Biochemist: Our target is an SH3b domain-containing protein from Aurantimonadaceae, possibly one domain of it, and the site spans several strands and loops. The binder is a nanobody.

Target sequence: MIRSLILCAATLAALATPATAAEVCGLDPNGDNYLAVREGPGSRFPELTRLGPSTYVDIIDVNASSTWFRVVAEGEPTGWVSARYTCR

Starting nanobody: QVQLVESGGGLVQAGGSLRLSCAASGFSISNRSVGWYRQAPGKQRELVAALAQFDIVGQADFVEGRFTISRGNAKNTVYLQMNSLSVEDTAVYYCATIDLRDDDDEFAYWGQGTQVTVSS

The two are predicted to dock like this:
């Protein structure tokens, strides 16, 4: 007897978006001189970590309004940052 | 002063295409999200697509590849190429930018809109 292993539909829609290399920029050195990385795309989401100026990141996702990027930084948890503070 | 001006709307037959333009003045679009929203009669305004730096695009699920948002060649302009139009795409299309200076996307600047009418 063999049980079917047919998984749910929504599979092939998950494509790997090409990562975009960027760095943290535009921070106020006299204010909060860091970029918060959050669990979700918005300032209401809990902070996971903080990135300093010129930290390299790879952008792997974006929210619908293109105001937050999901980023990967070496040695840091993956999360969402305000898109305003990214430069190439 | 901040200003967004939409253009390119009009009447088109189903299956046709239109290209909308959003010209910004008084600010640079390079440090903000600039996007397209639409409002059909009797419906609430809804996001269509938005463009950030690096040509990264956010979009609504209903777009399903029919619309392409892009940046104009150093003219501080954002475009929406709309293909395979149907009657359900009939709406006023608005260009908007979101100012993130105050945390979230609290402050949006809107254009006056451009009418898109798709006839069957």
């Amino acid at each position: 007897m063999i049980r079917s292993l047919i998984l749910c539909a929504a599979t092939l829609a998950a494509l790997a978006t090409p990562a975009t290399a960027a760095e943290v920029c535009g921070l106020d050195p006299n204010g909060d001189n860091y970029l918060a990385v959050r669990e979700g795309p918005g300032s209401r989401f809990p902070e996971l970590t903080r990135l300093g100026p010129s930290t390299y990141v790879d952008i792997i996702d974006v929210n619908a309004s293109s105001t937050w990027f999901r980023v990967v930084a070496e040695g840091e948890p993956t999360g969402w940052v305000s898109a305003r503070y990214t430069c190439r | 002063q901040v200003q967004l001006v939409e253009s390119g709307g009009g009447l088109v037959q189903a299956g046709g295409s239109l290209r909308l333009s959003c010209a910004a003045s008084g600010f640079s679009i390079s440090n903000r999200s600039v996007g397209w929203y639409r409002q059909a009669p009797g419906k609430q305004r809804e996001l269509v697509a938005a463009l950030a730096q690096f040509d990264i695009v956010g979009q609504a699920d209903f777009v399903e590849g029919r619309f392409t948002i892009s940046r104009g060649n150093a003219k501080n302009t954002v475009y929406l190429q709309m293909n395979s139009l149907s009657v359900e795409d009939t709406a006023v299309y608005y260009c908007a930018t979101i100012d993130l200076r105050d945390d979230d996307d609290e402050f949006a600047y809107w254009g006056q809109g451009t009418q898109v009418t798709v006839s069957s």

Structural biologist: The structures are modeled, so every effect on binding is a prediction rather than a measurement. Numbering runs sequentially along each chain, not by an antibody scheme. Each nanobody mutant is compared with the parent, the best design so far.

Biochemist: What do S33→T in CDR1 and F54→P in CDR2 do?

Structural biologist: They are predicted to impair binding. Threonine adds a methyl group, while proline removes an aromatic ring and constrains the backbone. Neither parent nor mutant is placed reliably on the target, so contacts cannot explain the result.

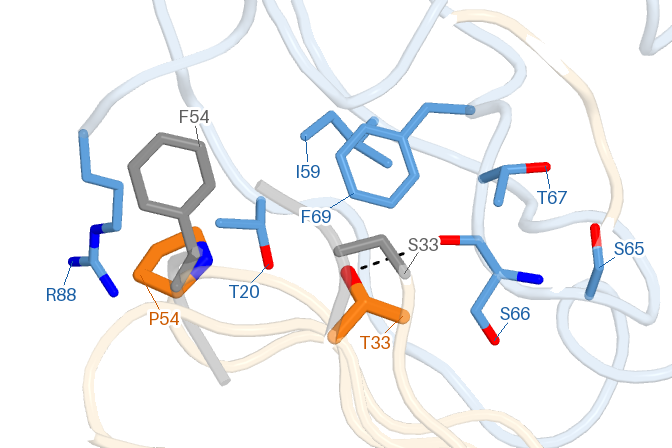
S33→T and F54→P near target S66, I59 and F69, with old side chains gray, new ones orange and target residues blue. These views use one predicted model apiece and draw its polar contacts as dashes; the text counts only contacts that most of the models share.

Biochemist: And F54→Y alone?

Structural biologist: The calculation disfavors it. The ring stays and gains a hydroxyl, but its position on the target remains uncertain.

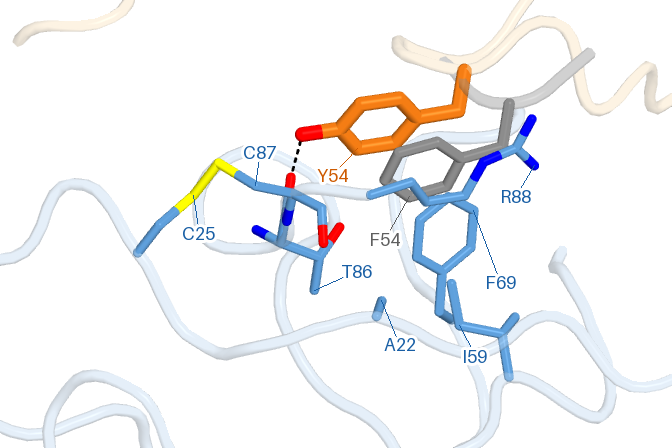
F54→Y with target I59, F69 and R88.

Biochemist: What about A52→Y with G58→H, both in CDR2?

Structural biologist: A predicted loss. Two small residues acquire bulky rings, though without a dependable complex I cannot point to a clash.

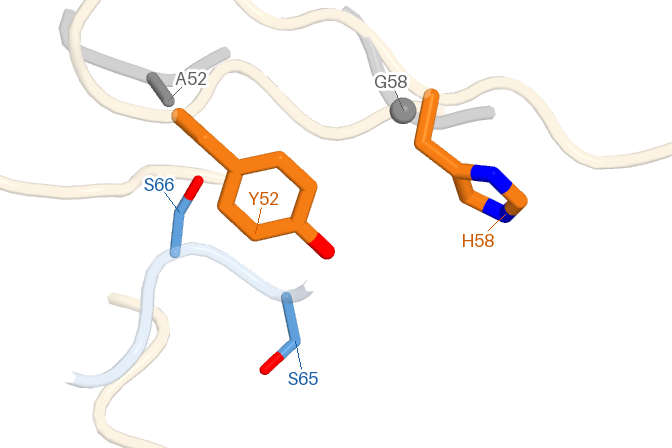
A52→Y and G58→H with target S65 and S66.

Biochemist: How does A52→R fare?

Structural biologist: Its predicted effect is negative. A long, positively charged side chain replaces a methyl, and the binding mode stays unresolved.

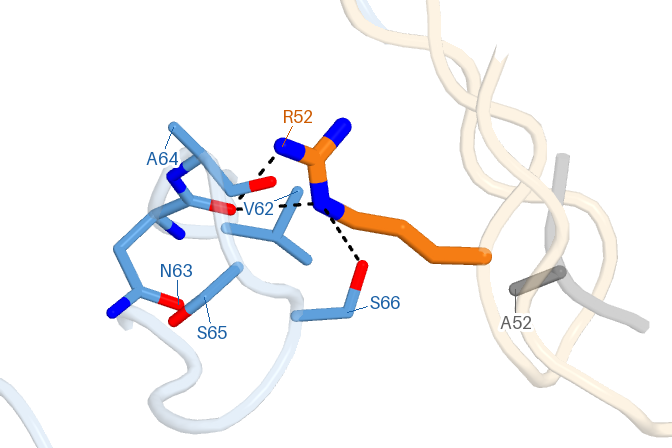
A52→R with target residues V62 through S66.

Biochemist: And Q53→F with G58→S, in the same loop?

Structural biologist: That mutant is disfavored by the calculation. It gives up a hydrogen-bonding amide and glycine's flexibility, with no trustworthy contacts to show which matters.

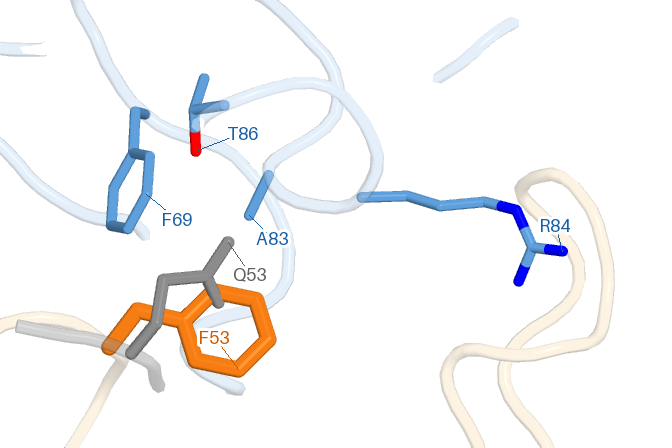
Q53→F with target F69, A83, R84 and T86.

Biochemist: Suppose L51→N accompanies A52→R.

Structural biologist: The pair is predicted to impair binding. CDR2 becomes more polar and still finds no convincing fit.

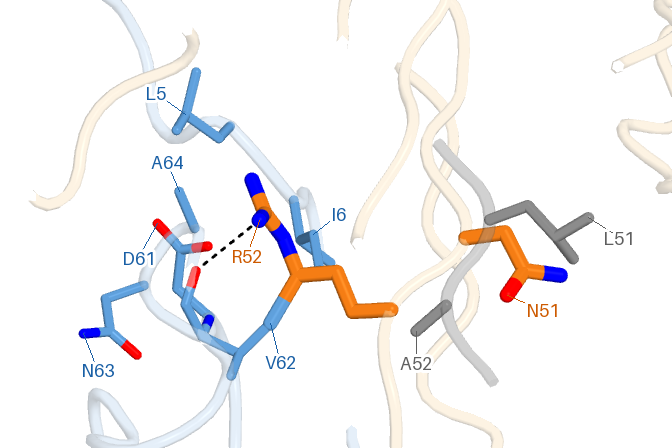
L51→N and A52→R with target residues D61 through A64.

Biochemist: What about F54→L with L100→D in CDR3?

Structural biologist: This is a predicted loss. An aromatic ring disappears and a hydrophobic residue turns acidic, but the placement is too uncertain to blame either.

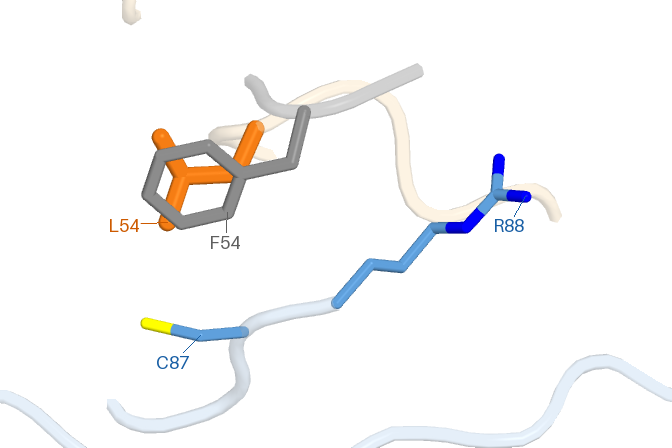
F54→L with target C87 and R88.

Biochemist: And G58→W by itself?

Structural biologist: The predicted effect is negative. The largest residue replaces the smallest, again with no reliable interface to interpret. The starting nanobody remains the parent.

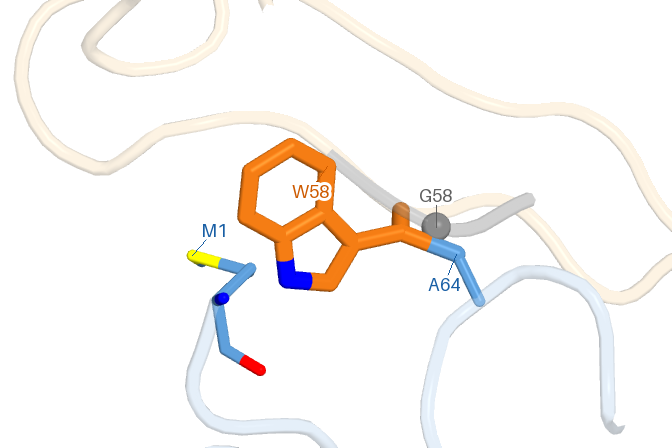
G58→W with target M1 and A64.

Biochemist: What happens with S33→T and Q53→L?

Structural biologist: A large predicted gain, and this becomes the parent. The nanobody now sits in a defined orientation. Its T33 rests against target S66 and hydrogen-bonds to that residue's backbone, while L53 only grazes target F69, A83, R84 and T86. Threonine's branched shape may hold its hydroxyl in position, although neither mutation is tested alone, and T33 is not enough alongside P54.

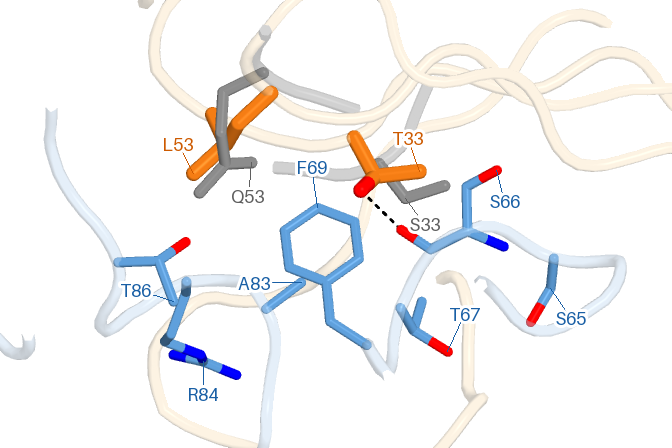
S33→T and Q53→L with target S66, F69, A83 and T86.

Biochemist: Next, L53→Q with D102→E in CDR3?

Structural biologist: They are predicted to improve binding, and both carry forward. The restored Q53 packs against target F69 and hydrogen-bonds to the backbones of A83 and T86 and the side chain of T86. An amide seems to suit these polar groups, which leucine's side chain cannot bond with. Binder residue 102 keeps its backbone hydrogen bond to target R84, while binder A52 loses its packing against S66. The contacts point to Q53, but E102 may contribute.

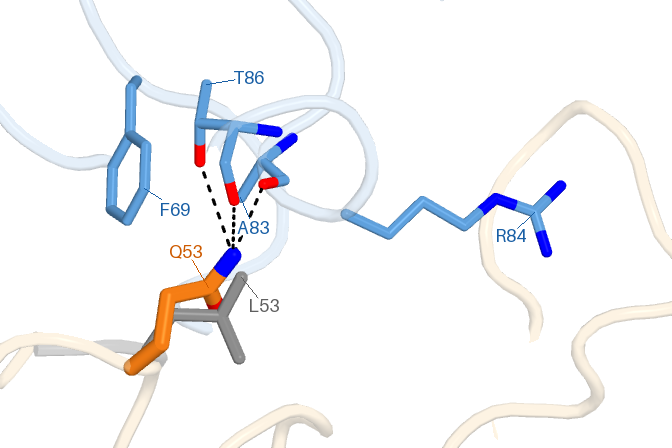
L53→Q with target F69, A83, R84 and T86.

Biochemist: How about I56→R in CDR2 with D99→S in CDR3?

Structural biologist: The calculation strongly disfavors them, and the defined orientation is lost. In the parent, I56 lies against target I59, V62 and F69, whereas D99 merely brushes R84. Putting a charge on that hydrophobic patch is the likelier cause, though the mutations are not separated.

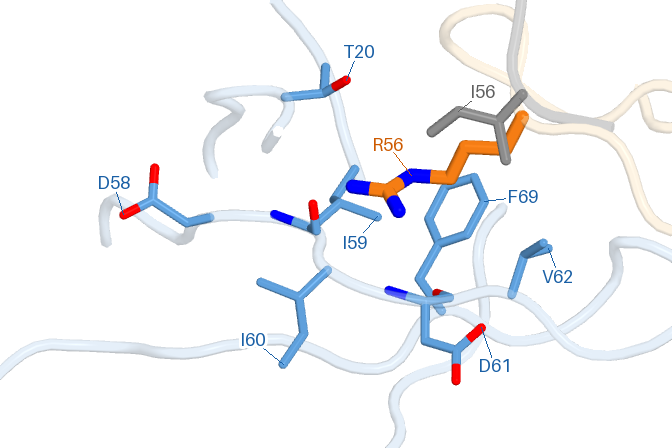
I56→R with target I59, V62 and F69.

Biochemist: What does F107→S do in CDR3?

Structural biologist: It brings a large predicted loss. The parent's ring covers target S65 and T67, and the mutant no longer docks convincingly. Serine is probably too small to replace that surface, a reminder that polar residues can be packing partners too.

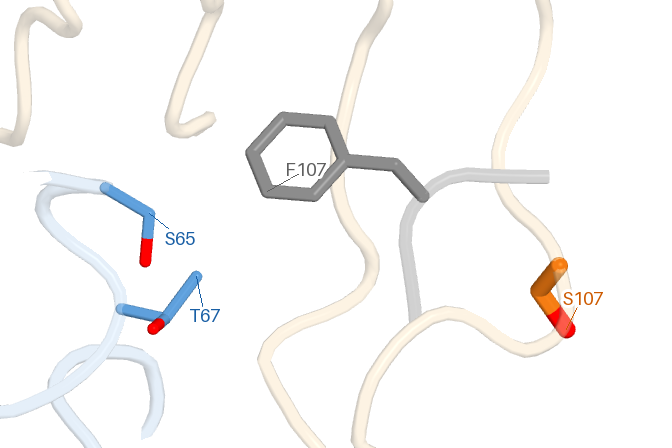
F107→S with target S65 and T67.

Biochemist: And Q53→Y with D103→W in CDR3?

Structural biologist: Their predicted effect is negative. Y53 packs against target F69, A83 and R84 but lacks glutamine's hydrogen bonds. W103 makes a backbone hydrogen bond to target R84, which D103 only skims. Elsewhere, binder A52 regains contact with S66, but L100 stops packing against R84 and D104 loses its hydrogen bond to target S43. The new contacts apparently fail to repay those lost.

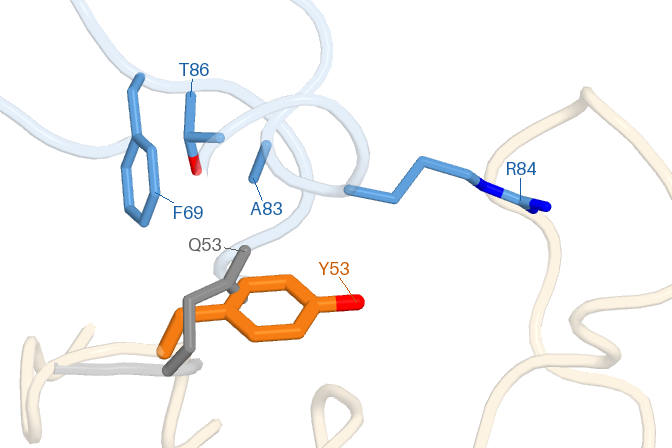
Q53→Y with target F69, A83, R84 and T86.

Biochemist: What about G58→L with L100→F?

Structural biologist: They are predicted to impair binding greatly, leaving no reliable placement. In the parent, G58 hydrogen-bonds through its backbone to target S66, and L100 does likewise to R84 while packing against it. Extra bulk at either position could push these backbones out of reach.

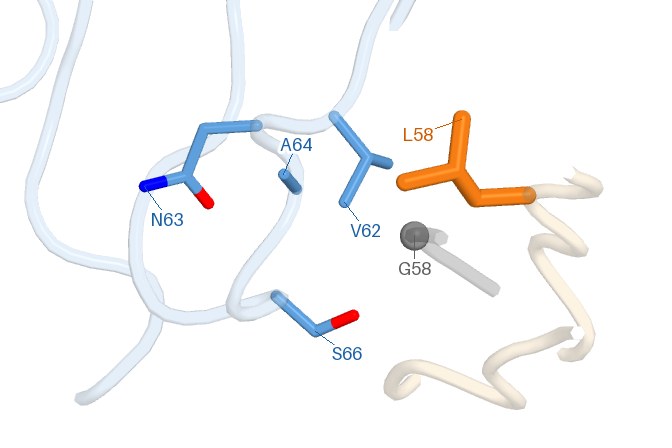
G58→L with target V62, N63, A64 and S66.

Biochemist: And L51→I alone?

Structural biologist: It is favored by the calculation and gives us a new parent. Either residue makes only glancing contact with target S66, so the effect looks indirect. Binder A52 now packs against S66, and D104 trades its hydrogen bond to target S43 for one from its backbone to R84. Isoleucine branches closer to the backbone, which may adjust how the loops sit.

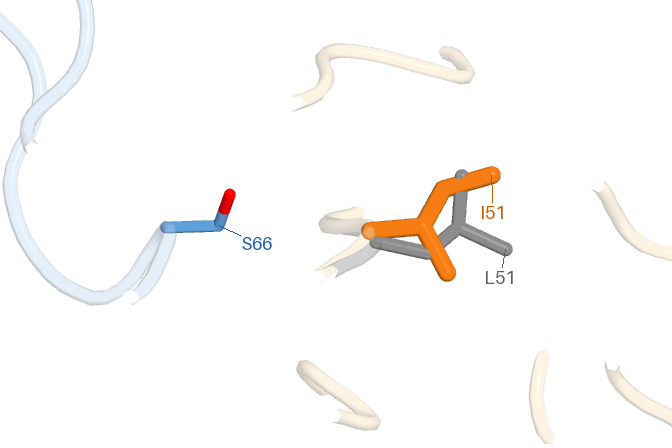
L51→I with target S66.

Biochemist: What follows from I98→A and F107→R, both in CDR3?

Structural biologist: A large predicted loss. In the parent, I98 lightly touches target T67 and R84, and F107 packs against S65 and T67. Neither replacement holds a stable contact. Binder D104 also loses its bond to R84, and D105 loses its hydrogen bond to target S82 and its salt bridge with R84. That suggests a wider disturbance of CDR3. Removing the ring could suffice, given F107→S, but A98 may add to it.

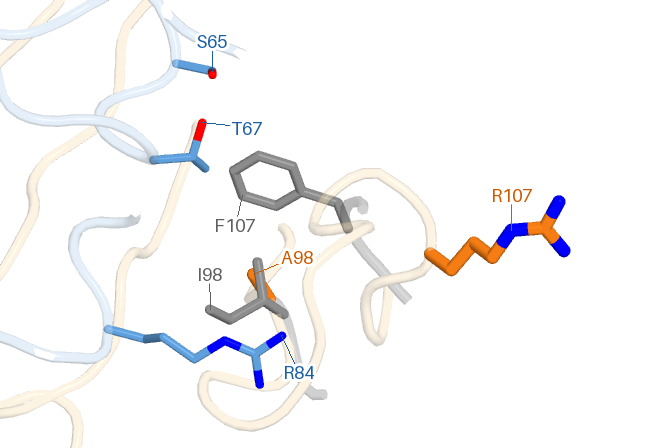
I98→A and F107→R with target S65, T67 and R84.

Biochemist: And V57→A in CDR2 with E102→S?

Structural biologist: The predicted effect is about neutral, so the parent stays. Residue 57 skims target V62 and S66 either way. Residue 102 still bonds to R84 through its backbone, which may explain why the side chain can change.

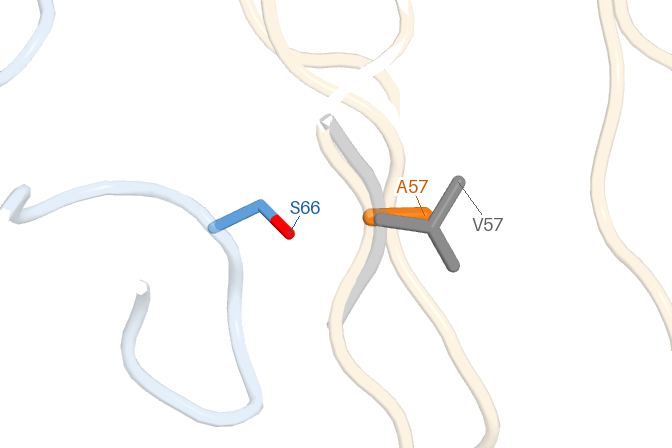
V57→A with target S66.

Biochemist: Which design comes out best overall?

Structural biologist: The one carrying S33→T, L51→I and D102→E, with Q53 as at the start. It is a large predicted gain over the starting nanobody, with a confidently modeled interface.

Final nanobody: QVQLVESGGGLVQAGGSLRLSCAASGFSISNRTVGWYRQAPGKQRELVAAIAQFDIVGQADFVEGRFTISRGNAKNTVYLQMNSLSVEDTAVYYCATIDLREDDDEFAYWGQGTQVTVSS

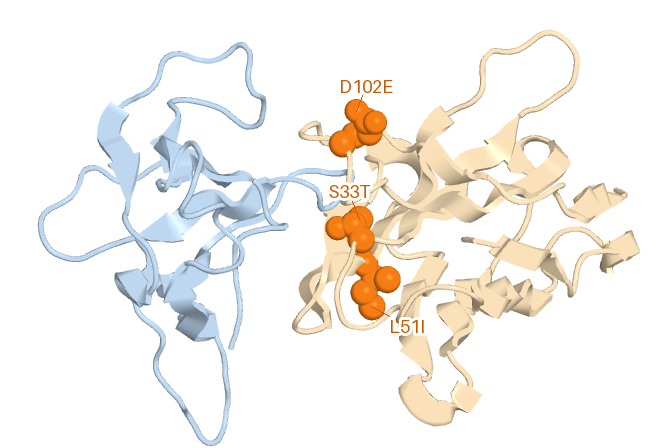
The final complex, with the target pale blue, the binder pale orange and side chains that differ from the start as orange spheres.

Biochemist: So what does this target want from a binder?

Structural biologist: The predictions favor a close fit around the target loop from A64 to T67. That involves threonine at binder position 33, small A52 and G58, and an aromatic ring at 107, with I51 apparently helping indirectly. On the neighboring strands, they favor hydrophobic F54 and I56 over target I59 and F69, beside a Q53 amide that bonds to A83 and T86. Target R84 is met by the CDR3 backbone at 100, 102 and 104 and by acidic D105, whose role rests on modeled contacts alone.

Positions 57 and 102 appear tolerant. The predictions argue most directly against removing the ring at 107. From paired mutations, they also caution against charge at 56, extra bulk at 58 or 100, and trading the hydrogen bonds of Q53 for packing alone.